The target is a ubiquinol-cytochrome c chaperone domain-containing protein from Sphingomonadales: MPNLFQRLFARSDPKDAMQPLYQATVHEGRQPHWYLEGKVPDTIDGRFDMIVAILAQVLMRLEALGASQESVWLTELFVDDMDGQLRQEGIGDVVVGKHIGRMVSALGGRSAAYRAALSGEAELREALVRNLYRGEVPAGEAITHVESCLRARWIRLAALSRDALLTGDLG

The starting design is a 67-residue minibinder: QEEEEKKEQFFTLLRVLIKRYRKLRKRLKSPEEKKELFEDQVSSFRELVRNFGFYGFEEVVVDILKE

Folding the sequences together gives this model.
């Protein structure tokens, strides 16, 4: 618990209201089945790609609900998290800035790709090969597993109220 | 509608990126580091514009970054 002094003089950062949703997003992206059945590479890059795939869906849902401020806050929490991880590795300000810029741009590009796929304008399988498997088609039924799970998640997200989503319920 | 949601997503990412860039720029001490960050961020912004197809914003974004 924060001490009494912190509670008396602290200001709430409004983006922290999105912490439950952000943590739920990360938790979902870390579920073992993506890496086992889905054969997403269990590497730093693969974990980033998977979390971004989940985050993209959540951001799209927030926009559909008219929750634009909440989508900004959620994106800021993602950026803060990435910044903190980079700085723990001893990376300086210029290099951190470059990485963050590329991560936000990647989030943008992948969100656009997943939006097109989920709306039926493009094939989800193709977006996954490019953005989750980095150009290498996985063996067996792995991509079918991931495609089916992501479509199911999208349906569950679409059924949630705004209030449920903001508490970290992904359906 | 879908196009309005896409535009809102673009502005969300744009606002986050600009805010982050301005914070990092203030922490940099050398003109060389500021120039290096600026050039990289311009590249990231251009990629964001390309990803969403909103090419009318390229010059405005670069001007904002110069501040």
């Amino acid at each position: 618990m924060p001490n009494l002094f912190q509670r008396l003089f602290a200001r709430s950062d409004p983006k922290d209201a999105m912490q439950p949703l952000y943590q739920a997003t990360v938790h979902e992206g870390r579920q073992p089945h993506w890496y086992l059945e889905g054969k997403v590479p269990d590497t730093i890059d693969g974990r980033f790609d998977m979390i971004v795939a989940i985050l993209a869906q959540v951001l799209m849902r927030l926009e559909a609900l008219g929750a634009s401020q909440e989508s900004v806050w959620l994106t800021e929490l993602f950026v803060d998290d990435m910044d903190g991880q980079l700085r723990q590795e001893g990376i300086g300000d210029v290099v951190v800035g470059k990485h963050i810029g590329r991560m936000v741009s990647a989030l943008g590009g992948r969100s656009a790709a997943y939006r097109a796929a989920l709306s039926g304008e493009a094939e989800l399988r193709e977006a996954l090969v490019r953005n989750l498997y980095r150009g290498e088609v996985p063996a067996g039924e792995a991509i079918t597993h991931v495609e089916s799970c992501l479509r199911a998640r999208w349906i569950r997200l679409a059924a949630l109220s705004r209030d449920a989503l903001l508490t970290g319920d992904l359906g | 509608q879908e196009e309005e949601e896409k535009k809102e997503q673009f502005f969300t990412l744009l606002r986050v990126l600009i805010k982050r860039y301005r914070k990092l720029r203030k922490r940099l001490k050398s003109p060389e580091e500021k120039k290096e960050l600026f050039e990289d961020q311009v590249s990231s912004f251009r990629e964001l514009v390309r990803n969403f197809g909103f090419y009318g914003f390229e010059e405005v974004v670069v001007d904002i970054l110069k501040e």

Two binder helices lie across a helical face of the target. There, nonpolar residues such as L59, V72, V79 and V104 sit near the glycines G97, G101 and G108, bordered by charged residues including E63, E76, D80, K98 and R115. All structures and outcomes here are computed, and none has been measured. Each round makes substitutions in the parent, the best binder so far, and is compared with it.

The first round combines L28→M, E36→L and E47→R. Binder L28 rests on target V94, E36 touches V94 and pairs with K98, and E47 grazes S105. Would you expect these substitutions to destabilise the complex? Yes, it is predicted to be less stable. M28 and R47 add a little packing, but L36 loses touch with the target, and binder D40 lets go of target R102. The lost salt bridges may outweigh the gains.

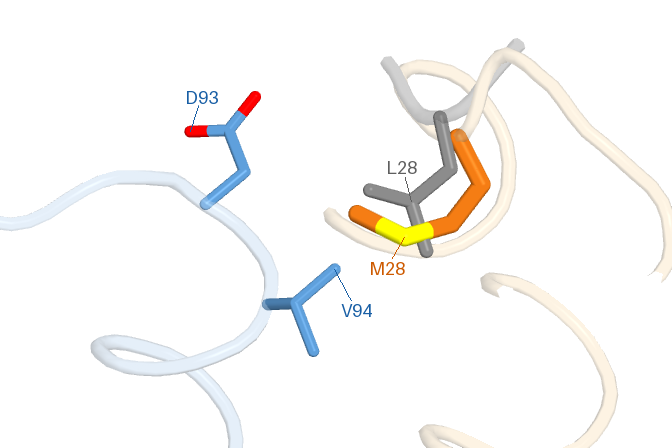
L28→M beside target D93 and V94, with the old side chain gray, the new one orange and target residues blue. Each close-up shows one of several predicted models, with close polar atoms joined by dashes; the text follows the consensus of the predictions, so the two can differ.

Next come E33→R, E36→F and S44→T. Binder E33, like E36, lies against target V94, while S44 covers G101. Is binding impaired? Yes, according to the prediction. The new side chains keep those contacts, but the bridges to target K98 and R102 disappear again. Both rounds remove E36, suggesting that this basic patch favors an acid, though neither tests it alone.

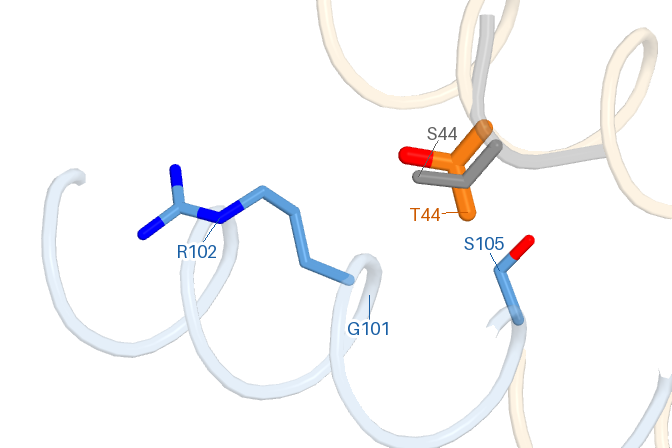
S44→T near target G101, R102 and S105.

Binder E5 pairs with target R115, V16 sits on T75 and E76, and K19 pairs with E76. Are E5→D, V16→A and K19→E likely to make the binder stickier? No, it is predicted to be far less sticky, and the model cannot place it reliably. Shortening two side chains and facing E76 with another acid could each contribute.

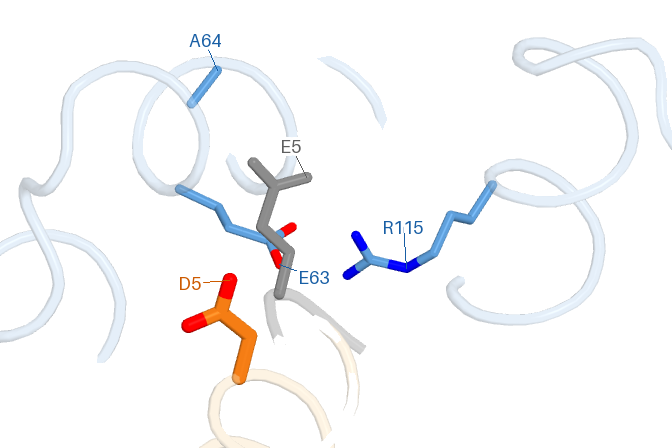
E5→D near target E63, A64 and R115.

Now take E2→K, R15→M and L48→Y. The original residues only brush the target: E2 at R115 and S119, R15 at V72, and L48 at S105 and G108. Does binding drop? Yes, predicted binding drops sharply. With no trustworthy model of the complex, the cause is unclear, although tyrosine may be too bulky so near the target's helix.

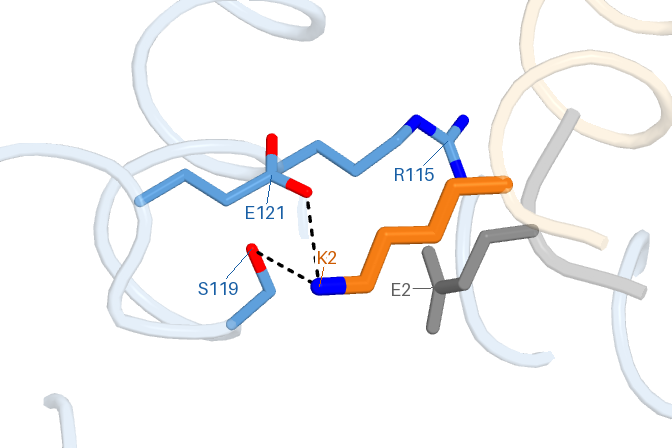
E2→K near target R115, S119 and E121.

Binder R20 lies on target V79 and I100 and forms salt bridges with D80 and D83. Would R20→Y hurt the binder's grip? No, it is predicted to improve it greatly, and this variant becomes the parent. Y20 keeps the nonpolar contacts and hydrogen-bonds to D83, while binder Y21 gains a hydrogen bond to the backbone of target G97. The ring probably covers this patch better than a flexible arginine, with its hydroxyl still serving the acidic edge.

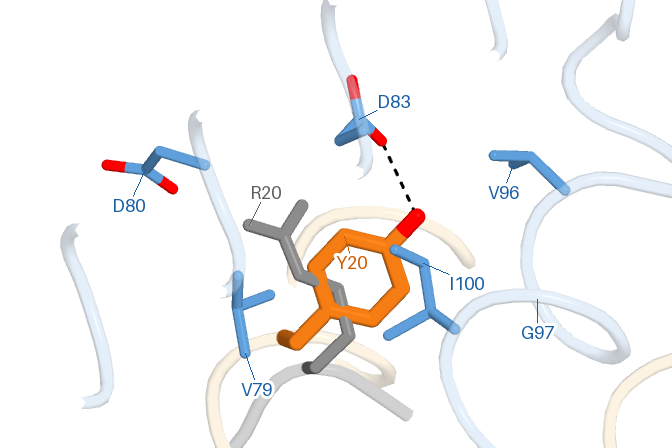
R20→Y among target V79, D80, D83 and I100.

Binder L48 now lightly touches target V104 and S105. Is L48→N an upgrade? No, it is a predicted downgrade. N48 remains only loosely in contact, and new hydrogen bonds from binder S44 to target G101 and S105 do not compensate. A polar amide may be a poor cover for this largely nonpolar surface.

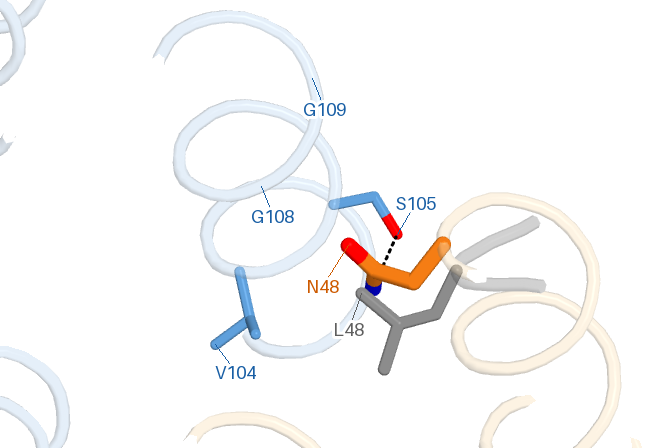
L48→N near target V104, S105, G108 and G109.

Binder E2 leans on target R115, close to the similarly charged E121. Would you expect E2→D to destabilise the complex? No, computed stability stays about the same. D2 loses the R115 contact and remains near E121, so that contact seems to count for little.

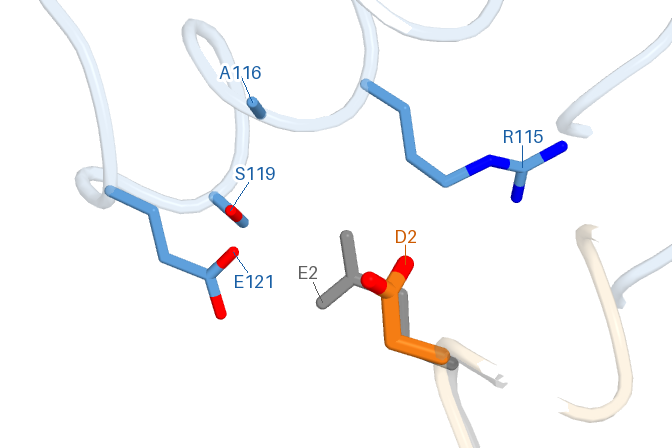
E2→D near target R115 and E121.

The next round brings E8→R, L13→F and L24→S. Binder E8 hydrogen-bonds to target S68, L13 touches V104, and L24 rests on D93 and V96. Is binding impaired? Not at all; it is predicted to be enhanced, and all three substitutions enter the parent. R8 forms a salt bridge with target E63 and hydrogen-bonds to its backbone. F13 spreads across L59, T75, V104, L107, G108 and S111, while S24 makes only glancing contact. A better-filled hollow and a new charge pair are plausible reasons, but their shares cannot be separated.

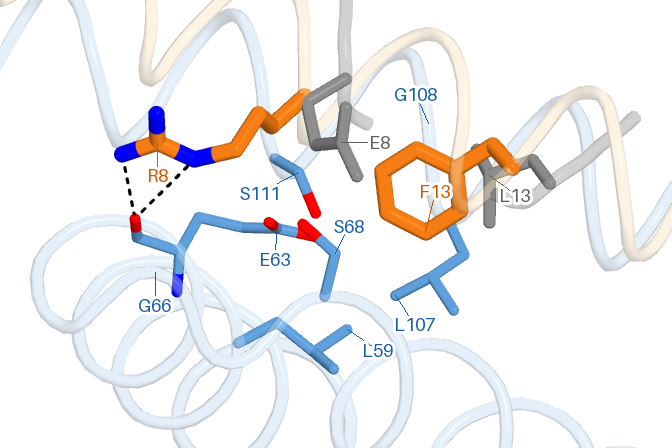
L13→F and E8→R with target L59, E63, S68, L107, G108 and S111.

With binder F13 in that hollow, L37 on target G97 and K98, and E47 skimming S105, consider F13→L, L37→M and E47→Q. Is the binder likely to be stickier? No, the model makes it less sticky. L13 reaches only V104 and L107, M37 shifts to V94, and Q47 settles on S105. Losing the ring's broad contact is a likely cost, though the move away from G97 may matter too.

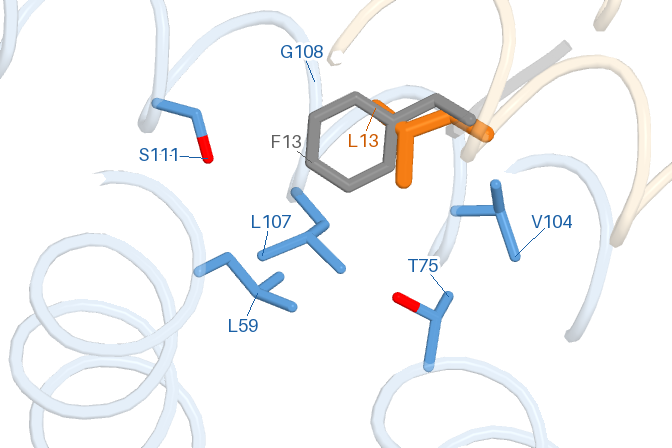
F13→L among target L59, T75, V104, L107, G108 and S111.

Binder E47 has only its faint contact with target S105. Judge E47→V on its own: does binding drop? No, it holds about steady in the prediction, and the parent is kept. Valine is just as marginal a partner for S105, which suggests that this position lies at the fringe of the interface.

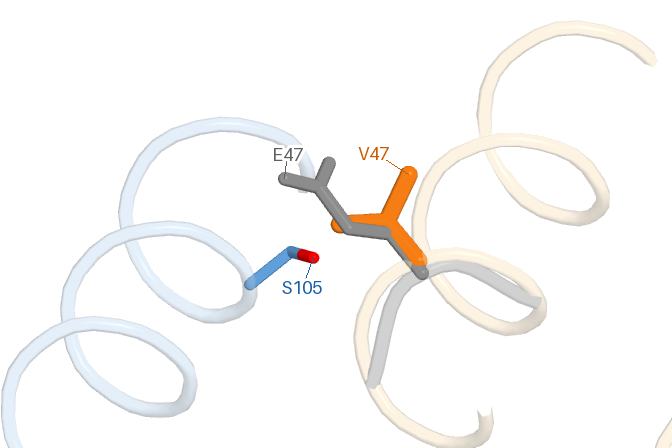
E47→V beside target S105.

Binder Q9 hydrogen-bonds to target R115, Q41 hydrogen-bonds to the backbone of G97, and N51 lies on G109. Would Q9→L, Q41→N and N51→D hurt the grip? No, they are predicted to improve it, and this variant becomes the parent. L9 nestles against target L59 and E63, N41 gives up its hydrogen bond, and D51 stays on G109. Leucine may extend the nonpolar cluster around binder F13 enough to repay the lost bonds, but it is not tested alone.

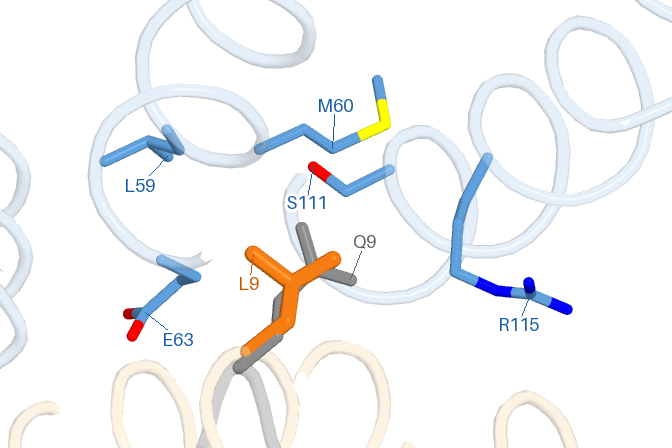
Q9→L near target L59, M60, E63 and R115.

Binder E2 sits near target E121, R25 has no lasting target contact, and E33 rests on V94. Is the combination of E2→D, R25→K and E33→D an upgrade? No, more of a predicted sidegrade, so the parent stays. D2 gains a salt bridge to target R115, K25 stays clear, and D33 keeps V94. Every charge is preserved, which may explain the small effect.

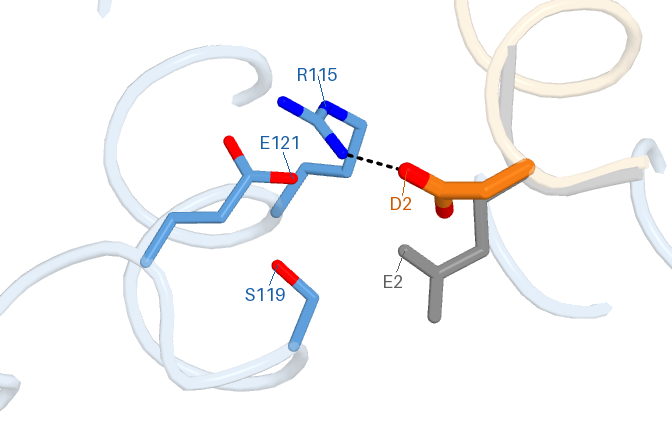
E2→D near target R115, S119 and E121.

Would you expect E2→D alone, again altering the acid near target E121, to destabilise this parent's complex? No, modelled stability is essentially unchanged. This time D2 makes no persistent contact, so the salt bridge of the previous round looks incidental.

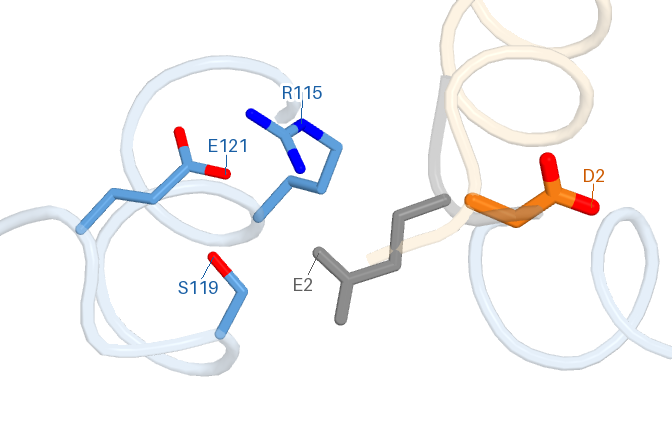
E2→D with target R115, S119 and E121.

Binder T12 hydrogen-bonds to target E63 and touches S71 and V72, F13 fills its hollow, and V16 meets V72, T75 and V104. Is binding impaired by T12→L, F13→L and V16→L? Yes, in the model it is. L12 lies on V72 and T75 without the hydrogen bond, L13 again reaches only V104 and L107, and L16 turns to E76. All three are nonpolar, so shape and the threonine hydroxyl probably matter more here than added greasiness.

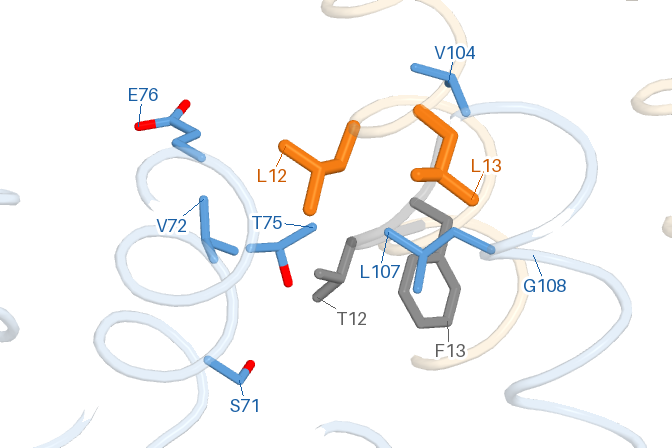
F13→L and T12→L near target S71, V72, T75, V104 and L107.

Is E2→T, which removes the binder's negative charge near target E121, likely to make it stickier? No, predicted binding is about unchanged. T2 finds no regular partner, and any repulsion it relieves is apparently minor.

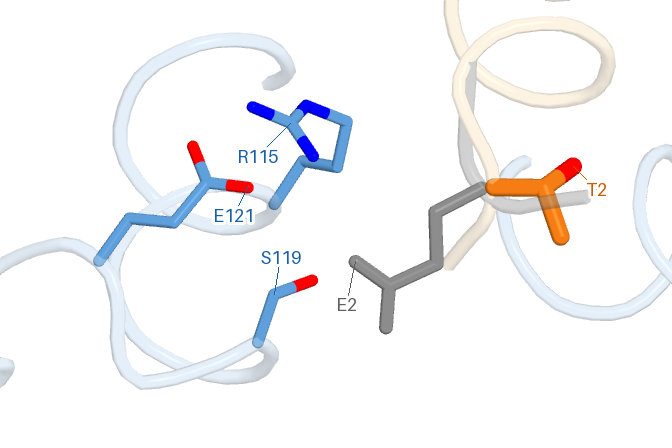
E2→T near target R115, S119 and E121.

Binder R8 hydrogen-bonds to the backbone of target E63, and L37 covers G97 and K98. Y20 now lies across E76, V79 and I100 and hydrogen-bonds to D80. Judge R8→L, Y20→R and L37→N together: does binding drop? Yes, it is predicted to fall steeply. L8 touches E63 without a hydrogen bond, R20 pairs with D83 but leaves E76 and D80, and N37 loses contact. This fits the earlier advantage of tyrosine over arginine, though all three losses could contribute.

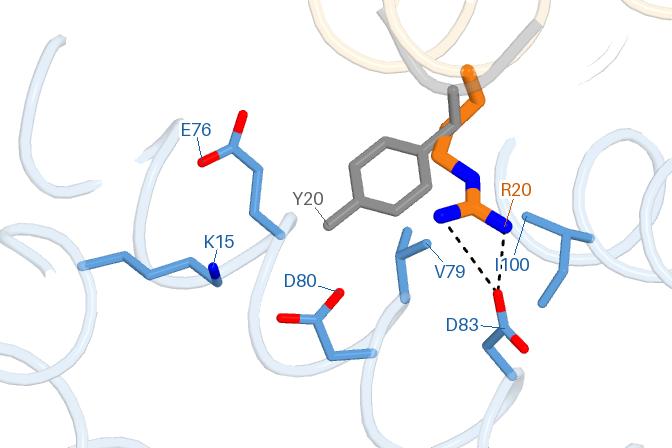
Y20→R among target E76, V79, D80, D83 and I100.

Binder Y20 and L37 hold those same contacts in the parent, and F52 lies on target G108 and A112. Would Y20→M, L37→P and F52→Y hurt the grip? Yes, they are predicted to weaken it greatly. M20 keeps much of the packing but cannot make the bond to D80, and P37 loses the target and may distort its own helix. Y52 adds a hydrogen bond to the backbone of G108, apparently too little to compensate.

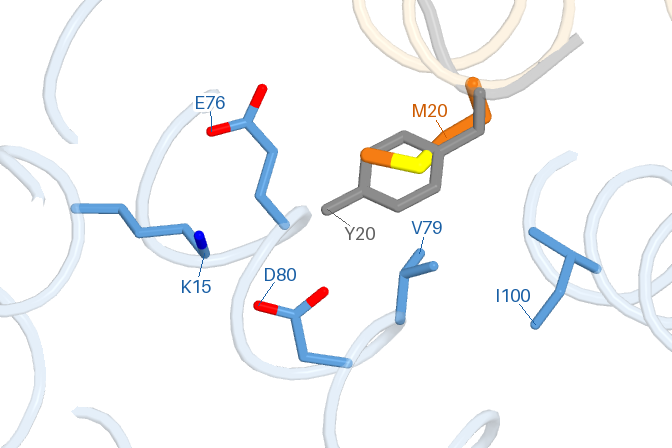
Y20→M among target E76, V79, D80 and I100.

The best design carries E8→R, Q9→L, L13→F, R20→Y, L24→S, Q41→N and N51→D, and is predicted to bind far better than the starting one: QEEEEKKRLFFTFLRVLIKYYRKSRKRLKSPEEKKELFEDNVSSFRELVRDFGFYGFEEVVVDILKE

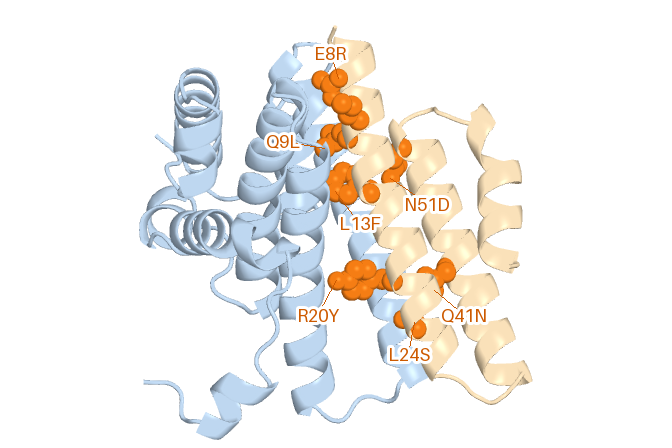
The final complex, with the target pale blue, the binder pale orange and side chains that differ from the start as orange spheres.

The predictions favor a binder whose first helix fits the target's nonpolar surface closely. The clearest preference is tyrosine at position 20, covering target V79 and I100 with its hydroxyl toward D80 or D83. Combined substitutions also point to phenylalanine at 13 in the hollow by L59 and L107, leucine at 9 beside it, and compact T12 and V16 near target V72. Binder R8 and K19 complement target E63 and E76.

On the second helix, the models favor acids at 36 and 40 facing target K98 and R102, and leucines at 37 and 48 over the glycine-rich stretch. Positions 2 and 47 offer little to gain. Asparagine at 48 is disfavored even on its own. With less certainty, the predictions also argue against shrinking F13, removing the acid at 36, placing an acid opposite target E76, or putting proline into the helix at 37.